Researcher: This site on the IraD/Gp25-like domain-containing protein of Ephemeroptericola cinctiostellae mixes hydrophobic, polar and charged side chains across helix and strand. An antibody must cover the greasy parts while giving buried polar groups partners to replace water. Our Fv is numbered sequentially along each chain.

Target: MDKYTGRALTPLRHLSQSIVVILTTPIGSRVMRRDFGSMLPRLVDRPVNLRFRTDVYYAVAEALKRWEPRVKVKSVALRLISDGKVRIDLWLDVLLSSGRRVPFTLDFELGRAA

Starting Fv: VH: EVQLVESGGGLVQPGGSLRLSCAASGFTISSYVIHWVRQAPGKGLEWVASISTNSGSTSYADSVKGRFTISADTSKNTAYLQMNSLRAEDTAVYYCARSRSFRIEGEPVPLPSDYWGQGTLVTVSS VL: DIQMTQSPSSLSASVGDRVTITCRASQSIDYDLAWYQQKPGKAPKLLIYSADKLQSGVPSRFSGSRSGTDFTLTISSLQPEDFATYYCQQLYSGLTFGQGTKVEIK

The predicted pose of the binder on its target:
């Protein structure tokens, strides 16, 4: 991977941008594609408990199975950063166009409704 | 509903100062990057400044460095643009916009602005 | 400093036409390119992210593509509501817009 140009990461960066948009788009929020997105934004507005963490994994796995099937979810972690903010960490496995299967990680934040 | 509302625009003389506000509702700015983008009358879009509210990291276009300061107050869910030493070429509609970023293997990756405010007009004239 | 050269600066087309707008980056920017639509008196609206991905709520007649440092926005069948100015934006290093393309409906 060339850190300064990003060329070696190009397929992974492009794919990851799609993944984050899928996961941060609430289902039903798109007029033209009502089923696009995930349940994740709606779930993170709920109180956190053990069943909630299992629901989060399922929401991520189902959304990616449907909208980015080259990617498999290995694990998901959710952490409360503050009252209005959670961090999502994903451990993923992807089949690249080269035929190579590559593990990688993503993380992003979601704000909870104030 | 996600909203960004700019305020603080107006008429100011060259060399003067003005402070713009970008009040956010329907989301918490602490999860986003906030941008100021301006558009002079009849002209194209020009990026001005950005702040990552998580880190406080800021960046500026060369045309405004040393004169403009972007800041955020997460307790008020509001971003600001302090504009000093204003010039006629700073005359524009100023928009605020938000974007999300994420990290791949710890490296930040940008996404474009999905929501924009309505803009506030700044006129710099004698 | 990355320059974005957008062409054409304006065009005129009929309803139903296929319209193509291009942006060229002065260096490689990966897929870190967005397209926005701006109607007179309104804020810009995101159409395309990551060069070729359709934003939520945007009609499927809009599409984007990349060939090296050349990026294309295509409207497959122009509609009356597509009268607007279109901007590309690179997000790779700094944030730079193209100069815009005004689309007029005959």
């Amino acid at each position: 991977m060339d850190k300064y140009t990003g060329r070696a990461l190009t397929p992974l960066r492009h794919l990851s941008q799609s993944i984050v948009v899928i996961l941060t788009t609430p289902i039903g929020s798109r007029v033209m594609r009502r089923d696009f997105g995930s349940m994740l934004p709606r779930l993170v507005d709920r109180p956190v408990n053990l069943r909630f963490r299992t629901d989060v994994y399922y929401a991520v796995a189902e959304a990616l199975k449907r909208w980015e099937p080259r990617v498999k979810v290995k694990s998901v972690a959710l952490r409360l950063i503050s009252d209005g903010k959670v961090r999502i960490d994903l451990w993923l496995d992807v089949l690249l166009s080269s035929g190579r299967r590559v593990p990688f990680t993503l993380d992003f934040e979601l704000g909870r409704a104030a | 509903e996600v909203q960004l509302v700019e305020s603080g625009g107006g008429l100011v003389q060259p060399g003067g100062s003005l402070r713009l506000s970008c009040a956010a509702s329907g989301f918490t700015i602490s999860s986003y990057v906030i941008h100021w983008v301006r558009q002079a009358p009849g002209k194209g879009l020009e990026w001005v400044a950005s702040i990552s509210t998580n880190s406080g990291s800021t960046s500026y276009a060369d045309s405004v460095k040393g004169r403009f300061t972007i800041s955020a107050d997460t307790s008020k869910n509001t971003a600001y643009l302090q504009m000093n030493s204003l010039r006629a070429e700073d005359t524009a509609v100023y928009y605020c916009a938000r974007s999300r970023s994420f990290r791949i293997e710890g490296e930040p990756v940008p996404l474009p602005s999905d929501y924009w405010g309505q803009g506030t007009l700044v006129t710099v004239s004698s | 400093d990355i320059q974005m050269t957008q062409s054409p600066s304006s065009l005129s087309a009929s309803v139903g036409d296929r319209v193509t707008i291009t942006c060229r980056a002065s260096q490689s920017i990966d897929y870190d390119l967005a397209w926005y639509q701006q109607k007179p008196g309104k804020a810009p609206k995101l159409l395309i992210y990551s060069a070729d991905k359709l934003q939520s709520g945007v009609p499927s007649r809009f599409s984007g593509s990349r060939s090296g440092t050349d990026f294309t926005l295509t409207i497959s069948s122009l509609q009356p509501e597509d009268f607007a100015t279109y901007y590309c934006q690179q997000l790779y290093s700094g944030l730079t817009f193209g100069q815009g393309t005004k689309v007029e409906i005959k």

Modeller: The structures and binding effects, however believable, are computed rather than measured. Each mutant is compared with the baseline, the best design so far.

Researcher: What about isoleucine in place of heavy Ser31, lysine in place of light Tyr31 and tryptophan in place of light Asp32? The originals touch target Leu110 and Gly111, Thr10 and His14, and Arg13 and Gln17, respectively.

Modeller: The predicted effect is strongly negative. The antibody shifts: isoleucine meets target Lys74 and Trp91, while lysine and tryptophan reach target Asp55. Losing the original polar contacts probably unseats it.

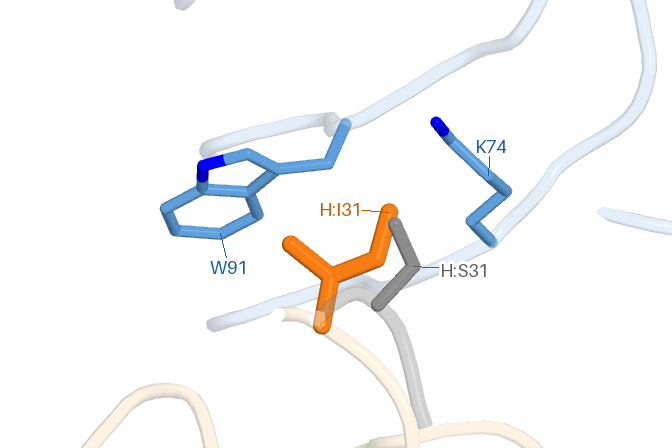
Isoleucine (orange) in place of heavy Ser31 (gray) near target Lys74 and Trp91 (blue), with the old binder overlaid on the new pose. Here and below, any dashes link polar atoms that lie close in one sampled model; a bond that most other predictions lack is treated as absent in the text.

Researcher: And lysine in place of heavy Arg100, aspartate in place of heavy Ser101 and phenylalanine in place of light Leu54?

Modeller: The arginine contacts target Thr24 and Glu109, the serine grazes target Phe108, and the leucine's backbone bonds to target Arg30. This mutant is expected to be a much weaker binder. No reliable pose emerges to explain why.

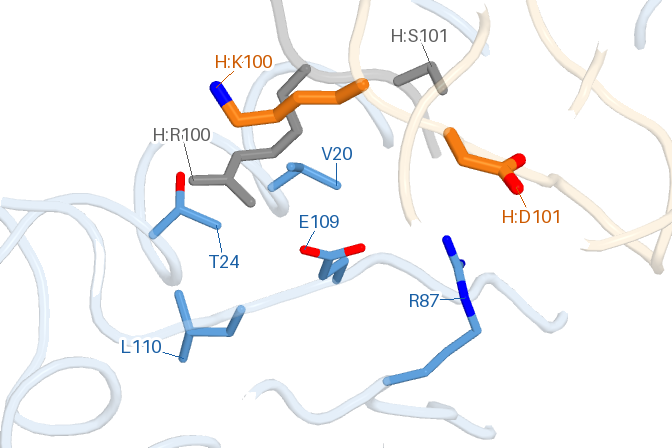
Lysine and aspartate in place of heavy Arg100 and Ser101, near target Thr24 and Glu109.

Researcher: Suppose we put leucine and lysine in place of heavy Ser30 and Ser31, and tyrosine in place of light Ser50?

Modeller: The heavy serines hydrogen-bond to target Lys85 and Gly111, the light one to target His14 and Gln17. The combination is computed to be highly unfavorable, with no dependable placement. These sites may lack room for larger residues.

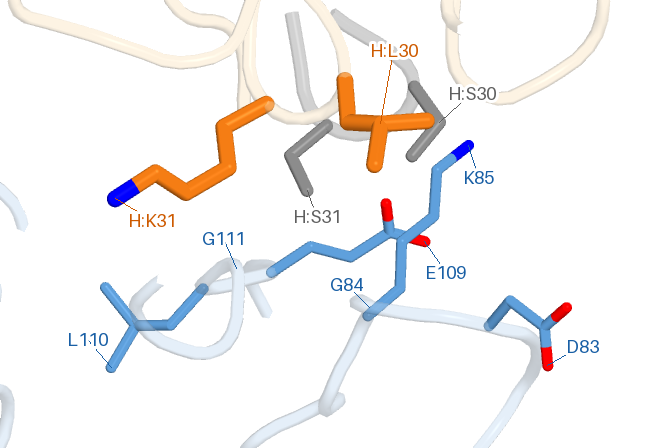
Leucine and lysine in place of heavy Ser30 and Ser31, near target Lys85 and Gly111.

Researcher: Heavy Val109 rests against target Arg13 and Gln17. What does proline do in its place?

Modeller: It is predicted to diminish binding sharply. The pose is uncertain, but proline's ring restricts the backbone and may distort the third heavy loop.

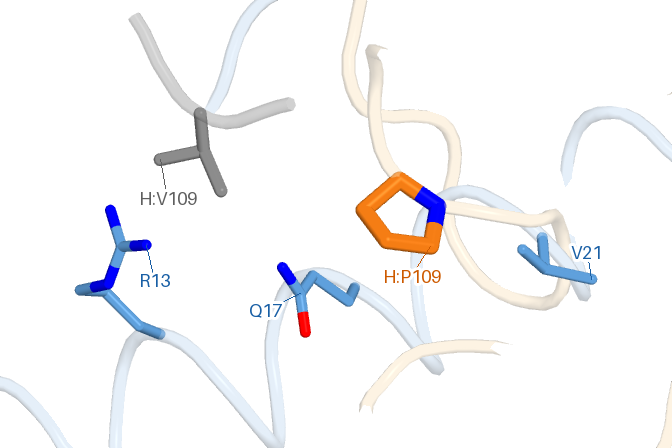
Proline in place of heavy Val109, overlaid on the baseline pose near target Arg13 and Gln17.

Researcher: How about lysine in place of heavy Thr28, with leucines in place of light Asp30 and Ser50?

Modeller: The threonine bonds to target Arg112's backbone, the aspartate to target Thr10 and Arg13, and the serine to target His14 and Gln17. The mutant is far inferior by the score and cannot be placed reliably. Leucine side chains cannot make polar bonds, which may contribute.

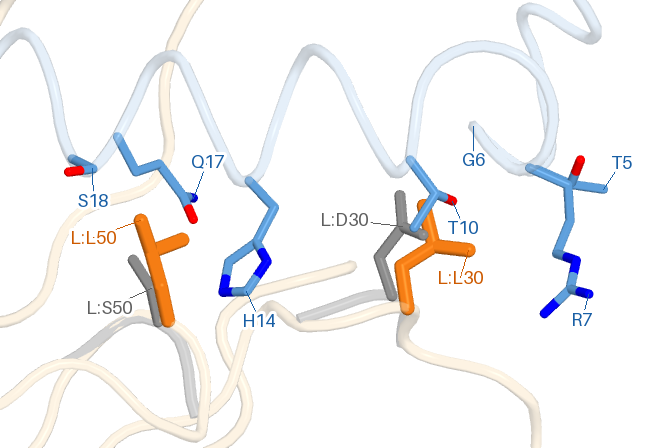
Leucines in place of light Asp30 and Ser50, overlaid on the baseline pose near target Thr10, His14 and Gln17.

Researcher: Heavy Phe102 lies among target Ser16, Gln17, Val20, Leu106 and Phe108. What about tyrosine in its place?

Modeller: That mutant is expected to be a weaker binder. Tyrosine keeps those neighbors and bonds to target Gln17's backbone, but heavy Val109 and Pro110 lose contacts with that glutamine, and heavy Leu111 leaves target Val21. Accommodating the hydroxyl seems to disturb the loop.

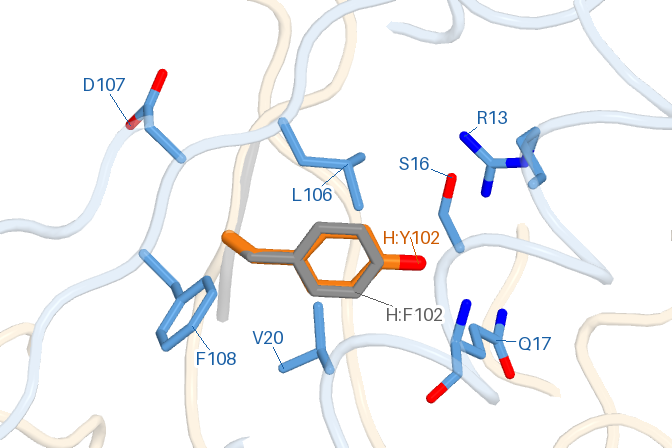
Tyrosine in place of heavy Phe102, among target Gln17, Val20 and Leu106.

Researcher: And tyrosine, threonine and serine in place of light Asp52, Gln55 and Tyr92?

Modeller: The aspartate hydrogen-bonds to target His14; the others only brush target Arg30 and Arg13. The predicted effect is negative. The new tyrosine bonds to and leans on the histidine, but light Ser50 and Lys53 lose contacts there, so it may displace useful neighbors.

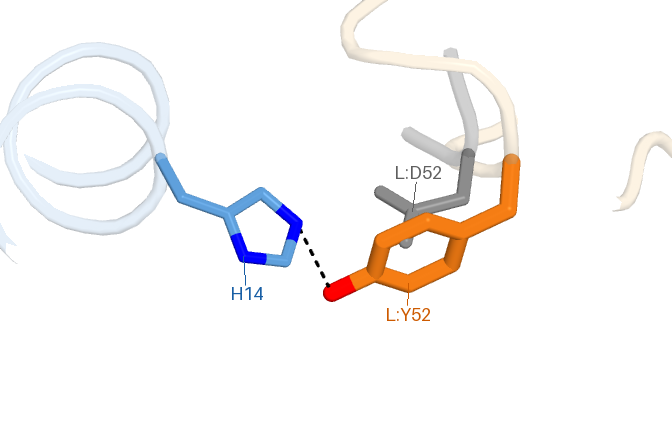
Tyrosine in place of light Asp52, beside target His14.

Researcher: What about proline in place of light Ser50, which bonds to target Gln17 and, through its backbone, target His14?

Modeller: It is computed to be very unfavorable, leaving the pose unresolved. Proline lacks both the hydroxyl and the backbone NH, so it plausibly disrupts this polar network.

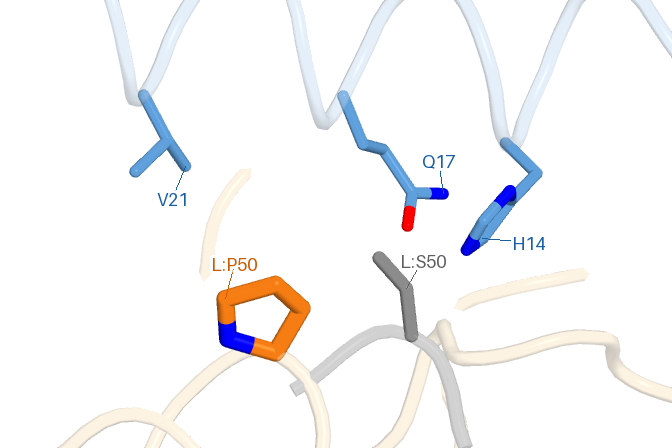
Proline in place of light Ser50, near target His14 and Gln17.

Researcher: Light Leu54 makes a backbone bond to target Arg30. What happens with methionine in its place?

Modeller: Predicted binding is essentially unchanged, and leucine stays. Methionine makes no persistent contact, and light Ser56 also loses its bond to target Arg30, suggesting that those bonds matter little.

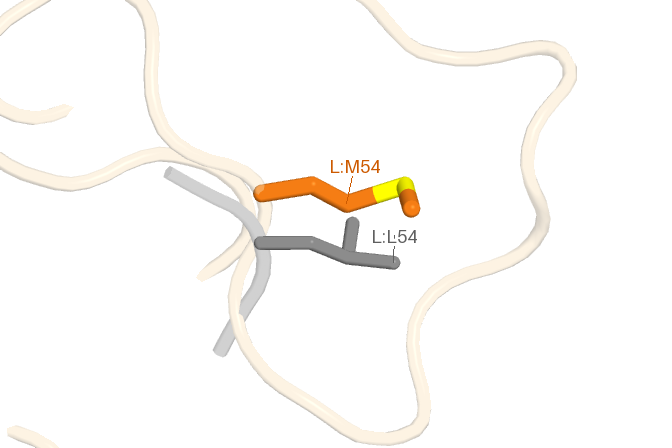
Methionine in place of light Leu54, with no target residue close enough to draw.

Researcher: And tyrosine in place of light Lys53, which lies against target His14 and Ser18?

Modeller: It is predicted to boost binding and enters the baseline. Tyrosine keeps both contacts and adds hydrogen bonds to the histidine's backbone and side chain. A rigid ring with a polar tip probably suits this helix surface by packing and bonding at once.

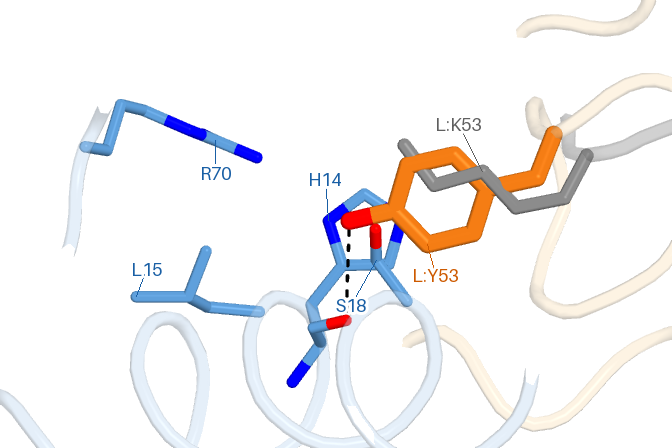
Tyrosine in place of light Lys53, beside target His14 and Ser18.

Researcher: Heavy Ser101 only skims target Phe108. What does arginine do in its place?

Modeller: The predicted effect is severely negative, with no trustworthy pose. Serine's faint contact doesn't explain that; perhaps the loop cannot accommodate bulk or charge here.

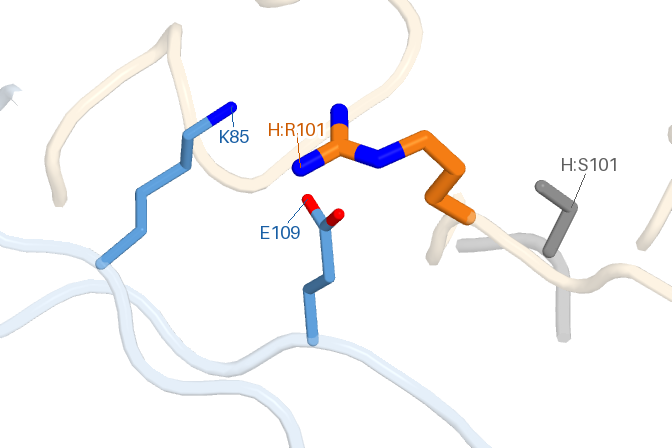
Arginine in place of heavy Ser101, overlaid on the baseline pose near target Lys85 and Glu109.

Researcher: What of tyrosine in place of heavy Leu111, with glycine and methionine in place of light Ser50 and Tyr53?

Modeller: The leucine covers target Gln17 and Val21, while the light pair engages target His14, Gln17 and Ser18. This mutant is much inferior by the score. All three positions keep their partners, but methionine lacks tyrosine's hydrogen bonds, and heavy Arg100, Ile104 and Val109 each lose a contact. These losses may outweigh the contacts gained nearby.

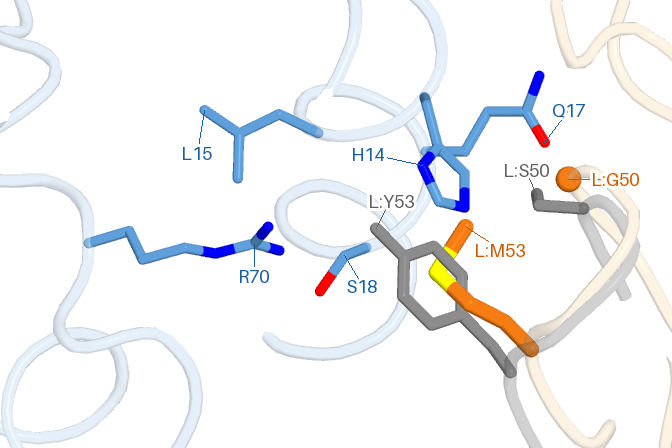
Glycine and methionine in place of light Ser50 and Tyr53, near target His14, Gln17 and Ser18.

Researcher: And phenylalanine, threonine and methionine in place of heavy Ile104, Pro110 and Leu111?

Modeller: In this baseline, the isoleucine touches target Leu12 and Phe104, the proline's backbone bonds to target Gln17, and the leucine covers target Gln17 and Val21. The mutant is expected to be a stronger binder, so all three replacements carry forward. Phenylalanine additionally reaches target Leu9, Arg13, Ser16 and Leu106, whereas threonine has no lasting contact and methionine keeps only the glutamine. Fuller packing between helix and strand is the likely gain, though no mutant isolates it.

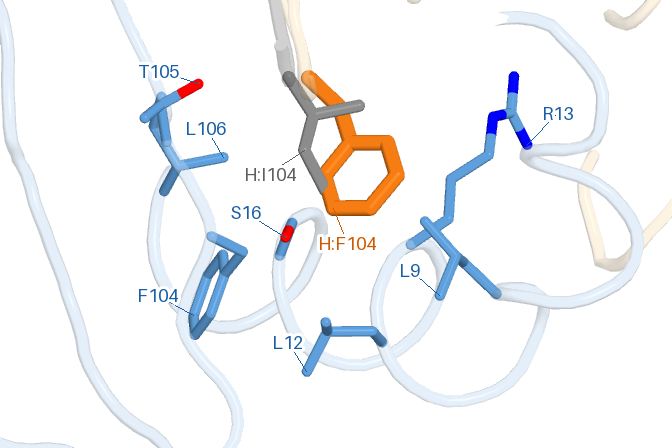
Phenylalanine in place of heavy Ile104, among target Leu9, Leu12, Phe104 and Leu106.

Researcher: How about asparagine in place of heavy Ser30, with tryptophan and glutamate in place of light Asp32 and Tyr53?

Modeller: The serine touches target Lys85, the aspartate bonds to target Arg13 and Gln17, and the tyrosine covers target His14 and Ser18. The set is predicted to diminish binding greatly, and no clear pose remains. Both mutants with this tryptophan fare poorly, hinting that the aspartate's salt bridge matters, but each carries other replacements.

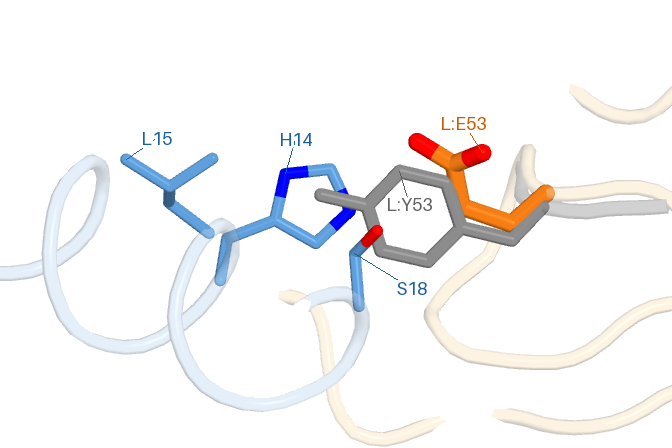
Glutamate in place of light Tyr53, overlaid on the baseline pose near target His14 and Ser18.

Researcher: Light Asp30 forms a salt bridge with target Arg13. What about glutamine in its place?

Modeller: That is computed to be strongly unfavorable, without a credible pose. Glutamine is polar but neutral and longer, so a short, charged side chain appears important.

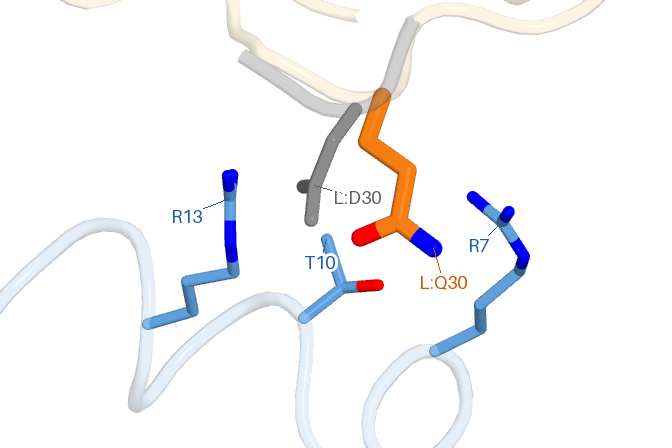
Glutamine in place of light Asp30, overlaid on the baseline pose near target Thr10 and Arg13.

Researcher: And serine in place of heavy Phe104, with histidine and leucine in place of light Tyr31 and Tyr92?

Modeller: The phenylalanine sits between helix and strand, light Tyr31 covers target Thr10 and His14, and light Tyr92 grazes target Arg13. The mutant is expected to be a far weaker binder. Its placement is uncertain, but serine would probably leave the hydrophobic patch unfilled.

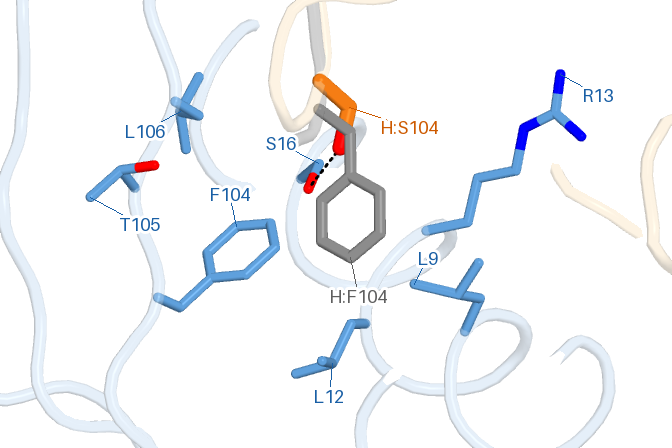
Serine in place of heavy Phe104, near target Leu12, Phe104 and Leu106.

Researcher: Which design comes out best?

Modeller: The one with light Tyr53 and heavy Phe104, Thr110 and Met111. It is far superior to the start by the score, with a confidently predicted interface.

Final Fv: VH: EVQLVESGGGLVQPGGSLRLSCAASGFTISSYVIHWVRQAPGKGLEWVASISTNSGSTSYADSVKGRFTISADTSKNTAYLQMNSLRAEDTAVYYCARSRSFRFEGEPVTMPSDYWGQGTLVTVSS VL: DIQMTQSPSSLSASVGDRVTITCRASQSIDYDLAWYQQKPGKAPKLLIYSADYLQSGVPSRFSGSRSGTDFTLTISSLQPEDFATYYCQQLYSGLTFGQGTKVEIK

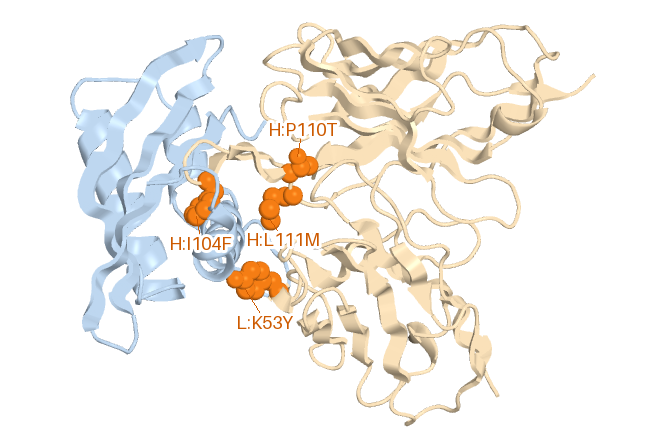
The final complex, with the target pale blue, the binder pale orange and the replaced side chains as orange spheres.

Researcher: What does this target want from a binder?

Modeller: The predictions favor nonpolar rings at heavy 102 and 104, packed between helix and strand. Beside them, heavy Arg103 and Glu105 pair backbone to backbone with target Asp107 and Thr105, although no mutant tests them. Along the helix, the predictions favor aspartates at light 30 and 32 for target Arg13, a small serine at light 50 for target His14 and Gln17, and a hydrogen-bonding ring at light 53. They argue against proline at heavy 109 or light 50, arginine at heavy 101, a ring hydroxyl at heavy 102, and losing the negative charge at light 30.